The binder covered a mixed surface on a bacterial CUB domain-containing protein: strands bearing aromatic residues and prolines, a neighbouring helix, and several loops with both polar and greasy side chains.

Target sequence: MNPGDVFRWKDFPYPKFGKEIKPRWFIYLGHTNVFQDPVIVHICTTTTNEGDFQKRGKRESHRYFLFELGKHPFDEQCLLDFDEDPYPFPQKDLECKPDIELKGSLDVGTLRIIYEGIYQSKHYSRTIKNDIYFSLKDIRGIGSLKKP

The starting design was a helical minibinder of 93 residues: SREDYLMYQVYYMLYKADDEDDEEFDERLESEGFSEEVRELIKELRKLLRELRRAQEELDDSGNRDPEIRRKMEELREEIRETYEELYRRLSQ

Predicted complex (target, then binder):
Amino acid sequence: MNPGDVFRWKDFPYPKFGKEIKPRWFIYLGHTNVFQDPVIVHICTTTTNEGDFQKRGKRESHRYFLFELGKHPFDEQCLLDFDEDPYPFPQKDLECKPDIELKGSLDVGTLRIIYEGIYQSKHYSRTIKNDIYFSLKDIRGIGSLKKP
Amino acid sequence: SREDYLMYQVYYMLYKADDEDDEEFDERLESEGFSEEVRELIKELRKLLRELRRAQEELDDSGNRDPEIRRKMEELREEIRETYEELYRRLSQ
């Protein structure tokens, strides 16, 4: 998997306490810039609960990106919440997993817009933003990205 | 597994909480319920990872040509690996 990839994790193993295991959708944002073992990847999830982001919703003040149905490799219209924490995992934990299915990749324009949202987020540490920046900055056609 | 879940919490501390100052980081470690021995290993990992990132910046500034920096980075990678291994062993107890 590479930065910009969209994947579905059928039996995502780290639910919060009391939550059931269910399929989750993720975007691969980047990985540790410094070569080390283990390589850590930064992924974020999406949600179909658009009501949370509307007036009186619990995430009304959250910044987000809307993935319109049919324009991206998601099966449903969904949102990326820029004001939610990403997930750090060893890269090896994402490789060769039978319950992980690669669904496609975001186009470079969308990926640039997402980076701009991440850049301004307080939920992404400078270290995570730097890892994502260095993972994305040399992608053909992405243009100049603001360094964190 | 329980060990994998606890290691996820370690990675979360090392990457999400890396912006916190030492006091805030220590307070967050204590609130997670890690033993004193595990907390010291996590703080050592944080220190080593920060040193490795700094060395990488120095290497990039030198045009990737300073063999002394490369040697320092290999030593740091070895220490990081050993510390992760010790951490995993303790979390498995």

Every structure and outcome here was computed, with effects on binding inferred from how well the modelled interfaces scored, and nothing was measured. At the start, binder helix 1 lay across the target's I40, H42 and Y87 to P90, while helices 3 and 4 met the target loop from V34 to P38. Each step mutated the incumbent, meaning the best design up to that point.

The way I see it, the first step, Y12F+R77K, was a predicted loss for binding. On helix 1, F12 still touched the target's D85 and reached P88, but lacked the hydroxyl that had hydrogen-bonded to D85. On helix 4, K77 stayed against the target's F35 without arginine's hydrogen bond to that backbone. Either mutation could have been responsible.

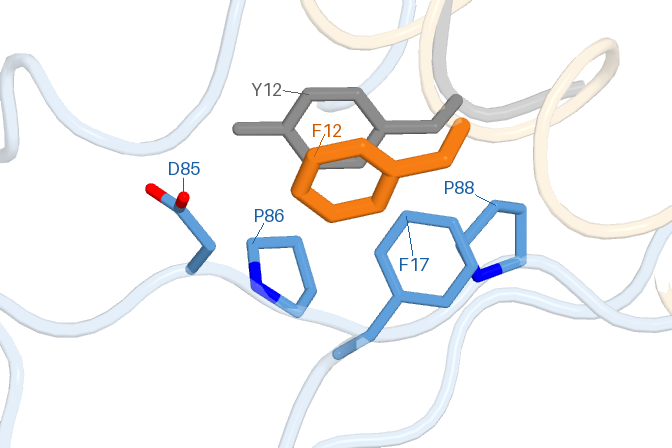
Y12F near the target's D85 and P88, with the old side chain gray, the new one orange and target residues blue. These views use one predicted model apiece and draw its polar contacts as dashes; the description keeps to bonds found in a majority of the models.

Y8F was worth a look because it didn't move predicted binding. This helix 1 ring kept the target's Y87 and F89 as neighbours and traded P88 for Y14. The hydroxyl apparently mattered little in such aromatic company, and the starting design remained the incumbent.

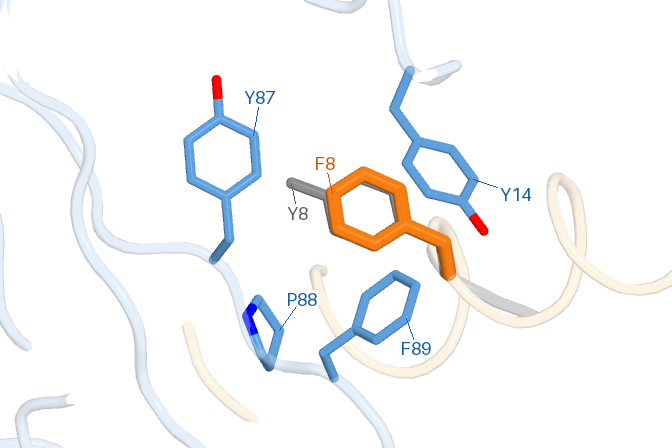
Y8F among the target's Y14, Y87, P88 and F89.

Predicted binding after L49E+L52R+Q56K was sharply reduced. These helix 3 positions had rested against the target's V34 and Q36, and the variant could not be placed on the target with any confidence. Putting charges on a previously uncharged contact face plausibly did the damage, though no single mutation could be blamed.

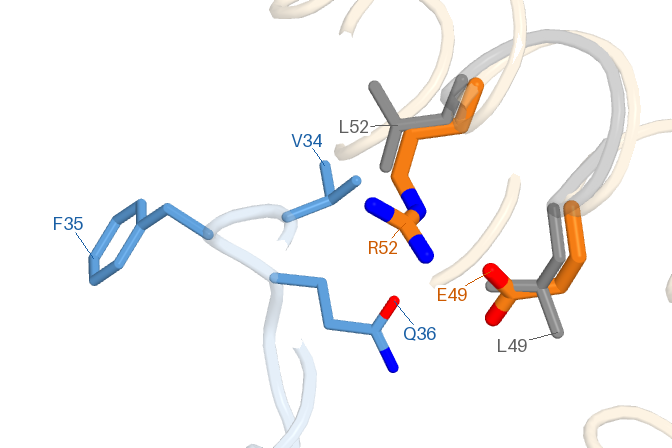
L52R and L49E, overlaid on the earlier design's pose, beside the target's V34, F35 and Q36.

The next step examined L52M, and modelled binding was diminished by it. Leucine had touched the target's V34 and Q36, whereas the longer methionine lay against F35. Farther off, binder D19 lost its hold on the target's S125 and R126, so I suspect the whole binder had shifted a little.

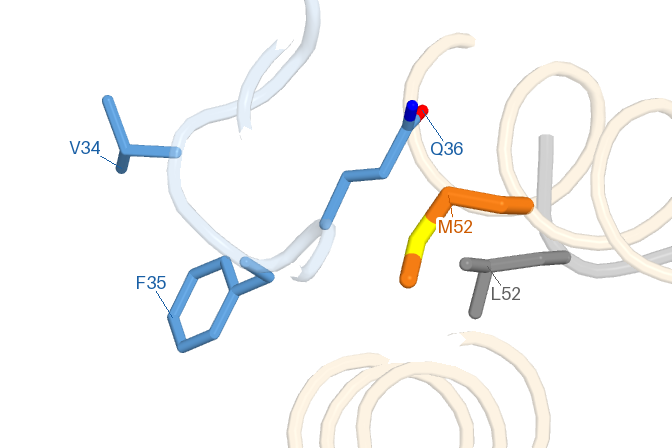
L52M beside the target's V34, F35 and Q36.

Next to the incumbent, the Y12K variant was predicted to bind better, and it took over. Lysine gave up tyrosine's hydrogen bond to the target's D85 and leaned on P88 instead, while binder Y8, L52 and Q56 picked up the target's Y14, F35 and N33, respectively. K12 formed no salt bridge, so the benefit may have come from this resettling. That hydrogen bond was evidently dispensable.

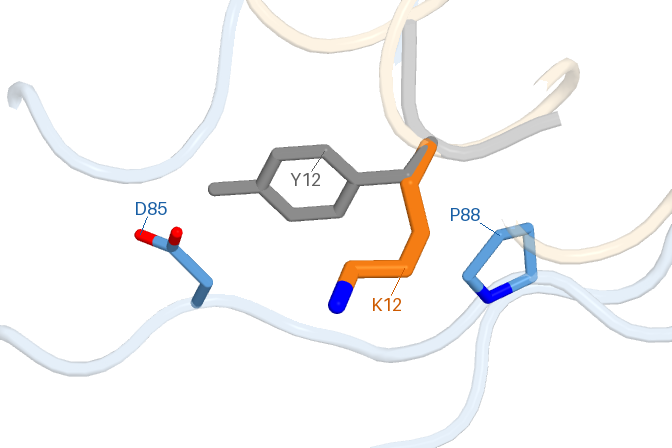
Y12K near the target's D85 and P88.

In terms of predicted binding, R77K alone made the binder inferior to the incumbent. Both side chains touched the target's F35, but with lysine, binder Y15, L49 and L52 all lost contact with the target's Q36. Arginine's broad, flat tip perhaps helped seat that loop in a way that positive charge alone could not.

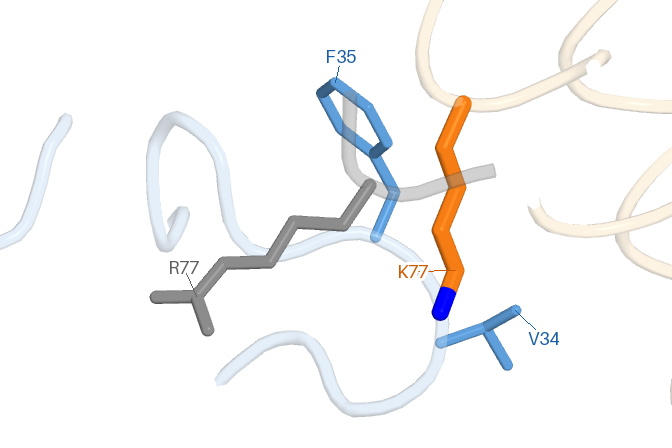
R77K beside the target's V34 and F35.

As I read it, Y15E+E74T+R81I was a large predicted loss, leaving no reliable bound arrangement. Binder Y15 had filled a site formed by the target's T32, I40, H42, P88, T127 and I128, while E74 and R81 on helix 4 had touched the target's F35 and D37. A carboxylate in place of that enclosed ring was my main suspect, although it was never tried alone.

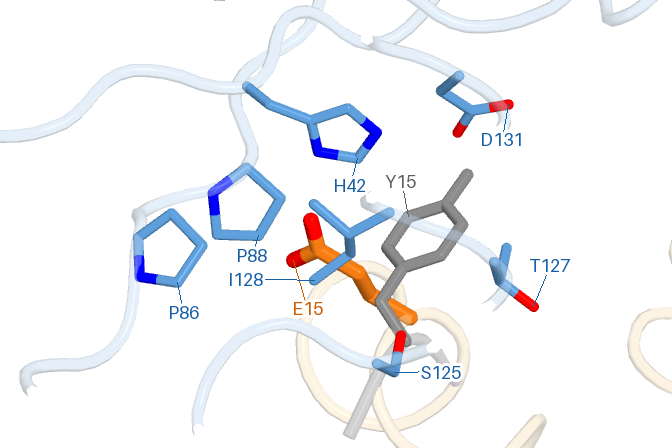
Y15E, overlaid on the earlier design's pose, near the target's H42, P88, T127 and I128.

K16N+D60Y+E74V deserved a look because it badly impaired predicted binding. Binder K16 lost its salt bridge to the target's D85, and D60 lost its own to the target's K147. The new Y60 hydrogen-bonded to the target's Y133 and lay against F134, and V74 still met the target's F35, but these contacts seemingly could not replace the charge pairs.

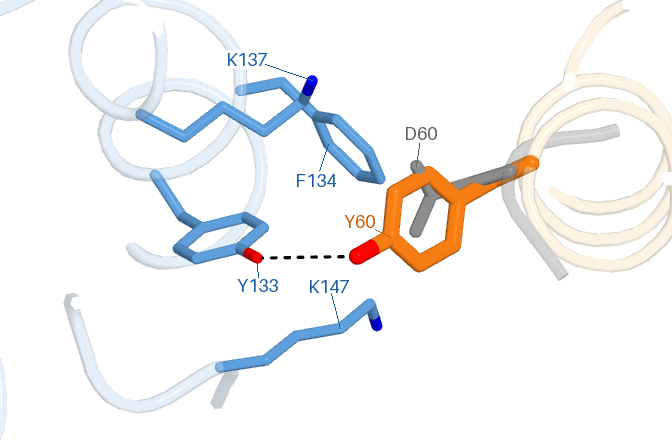
D60Y among the target's Y133, F134, K137 and K147.

After D60S+R70L+M73K, computed binding was much reduced. S60 only grazed the target's K147, giving up both the salt bridge and the contact with F134. On helix 4, K73 scarcely reached the target's F35, which methionine had covered, and L70 found no lasting partner. The binder had probably loosened at both places.

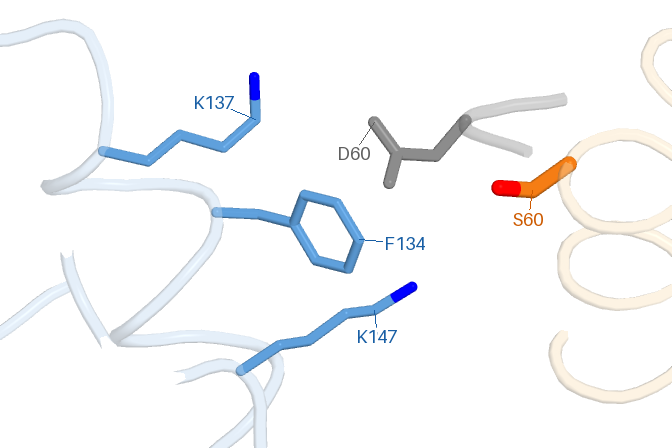
D60S near the target's F134, K137 and K147.

Then came Y5F+L52K, and predicted binding was greatly diminished. Binder F5 kept its contact with the target's Y14. K52 hydrogen-bonded to the target's Q36 but abandoned N33 and F35, and binder R53 ended up near the target's R126, a pairing of like charges. The visible trouble centred on helix 3, though Y5F could not be cleared.

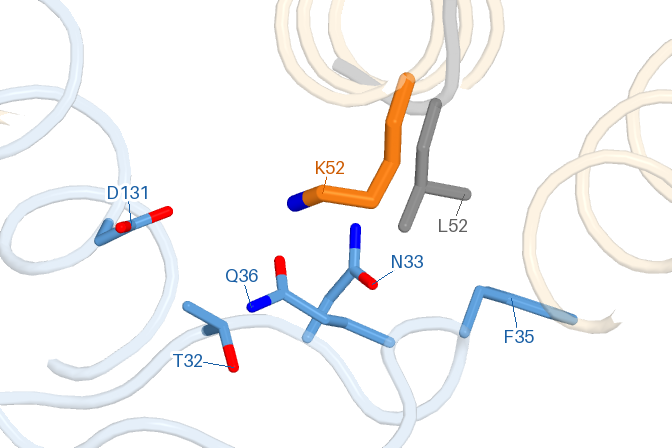
L52K near the target's N33, F35 and Q36.

Beside the incumbent, the K16S+L52T variant was expected to bind far worse. Serine could not bridge to the target's D85, and threonine merely brushed the target's N33, where leucine had also met F35 and Q36. Binder D60 lost its salt bridge to the target's K147 too. Both replacements may have been too short for their jobs.

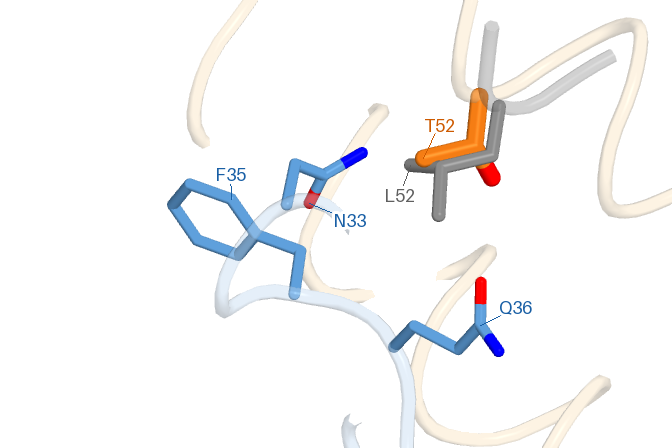
L52T near the target's N33, F35 and Q36.

For binding, L52N+Q56F+E57L presumably made the design superior in the model, and it became the incumbent. N52 exchanged leucine's loose spread of contacts for a hydrogen bond to the target's N33. F56 lay against the target's N33 and F134, as glutamine had, and L57 reached F134, where glutamate had only skimmed R126 and N130. Greasier cover for that phenylalanine and an amide partner for the asparagine both made chemical sense, but the credit could not be divided.

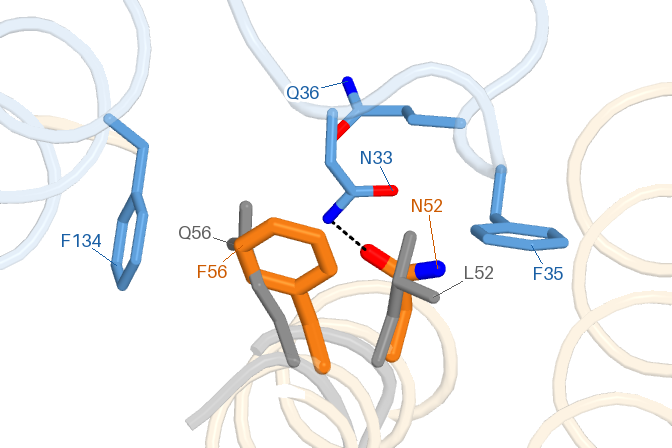
L52N and Q56F beside the target's N33, F35, Q36 and F134.

To my eye, Y8F+R70E was a non-event for predicted binding, and it was not kept. Binder F8 retained all of tyrosine's neighbours on the target, again suggesting that the ring was what counted. E70 drew back from the target's F35 with no evident overall cost.

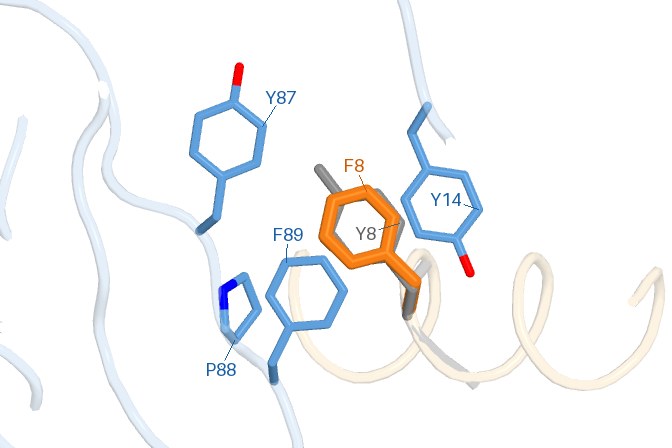
Y8F against the target's Y14, Y87, P88 and F89.

E74L merited a look because it left modelled binding about where it was. Glutamate and leucine both rested against the target's F35, so extra hydrophobicity at this spot on helix 4 seemed to buy nothing. The incumbent kept E74.

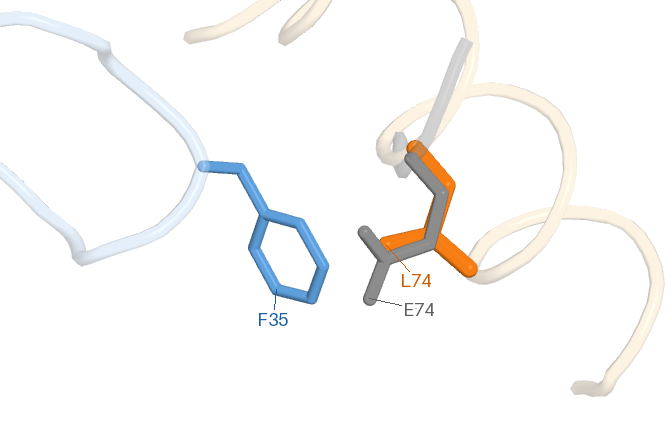
E74L beside the target's F35.

Predicted binding after Y15F+D18A was improved, and both mutations were carried forward. Binder F15 lost the hydrogen bond to the target's Q36 but kept its backbone bond to S125 and added contacts with T32 and P88. In the loop after helix 1, A18 simply touched the target's T127, shedding aspartate's hydrogen bonds, while binder D19 took up one to the backbone of the target's R126. A purely nonpolar ring may have suited the site better, although neither mutation was tested separately.

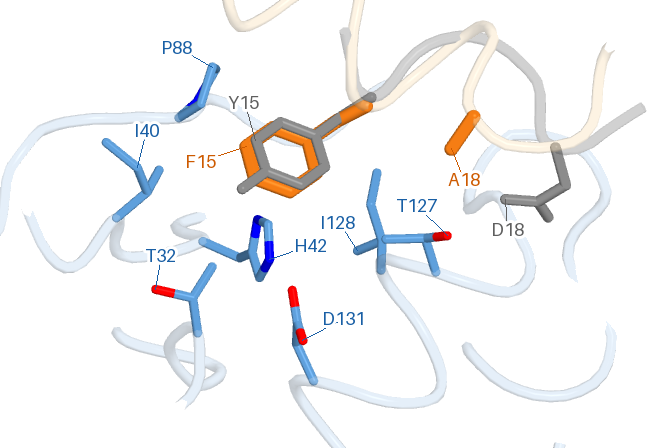
Y15F and D18A by the target's T32, I40, H42, P88, T127 and I128.

With D19S+R77A+I80A, computed binding was diminished. S19 lost the hydrogen bond to the backbone of the target's R126. In this incumbent, binder R77 had bonded to the backbone of the target's V34 and formed a salt bridge with D37, whereas alanine retained only the F35 contact. Binder position 80 hardly reached the target either way, so the lost polar links were the likelier cause.

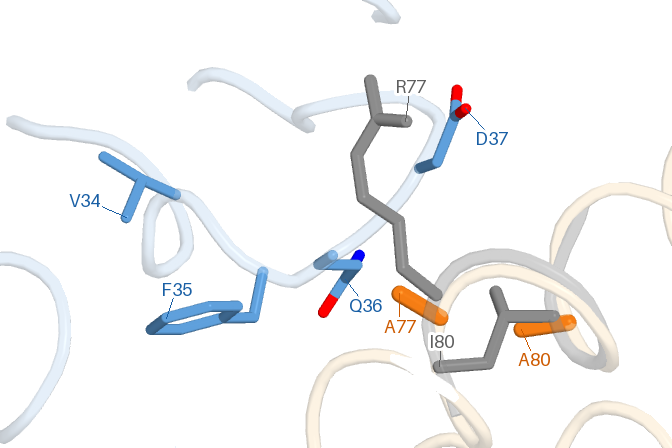
R77A and I80A near the target's V34, F35, Q36 and D37.

The best design overall carried Y12K+Y15F+D18A+L52N+Q56F+E57L and was predicted to bind far better than the start, with a confidently modelled interface: SREDYLMYQVYKMLFKAADEDDEEFDERLESEGFSEEVRELIKELRKLLRENRRAFLELDDSGNRDPEIRRKMEELREEIRETYEELYRRLSQ

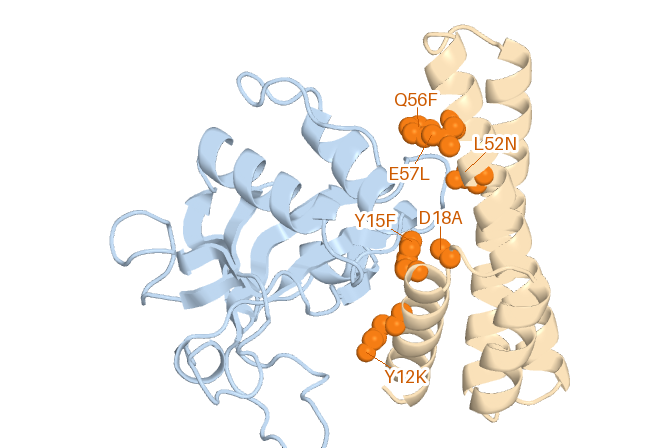
The whole final complex, with the target pale blue, the binder pale orange and side chains that differ from the start as orange spheres.

For this target, the predictions favored a binder with aromatic rings on helix 1: phenylalanine at 15 in the site around the target's I40, H42 and I128, and either tyrosine or phenylalanine at 8 against the target's Y87 to F89. Lysine outdid tyrosine at binder position 12. On helix 3, the favored combination was asparagine at 52 for the target's N33, with hydrophobic residues at 56 and 57 over its F134. Around these sat the charge pairs, binder K16 with target D85, binder D60 with target K147, and binder R77 and R81 with target D37, while binder positions 70 and 74 looked more forgiving.

The predictions argued against methionine at binder position 52 and lysine at 77, each of which lost on its own. From combined mutations, and so less certainly, they also discouraged putting charge at 15 or 52, or giving up the salt bridges at 16 and 60.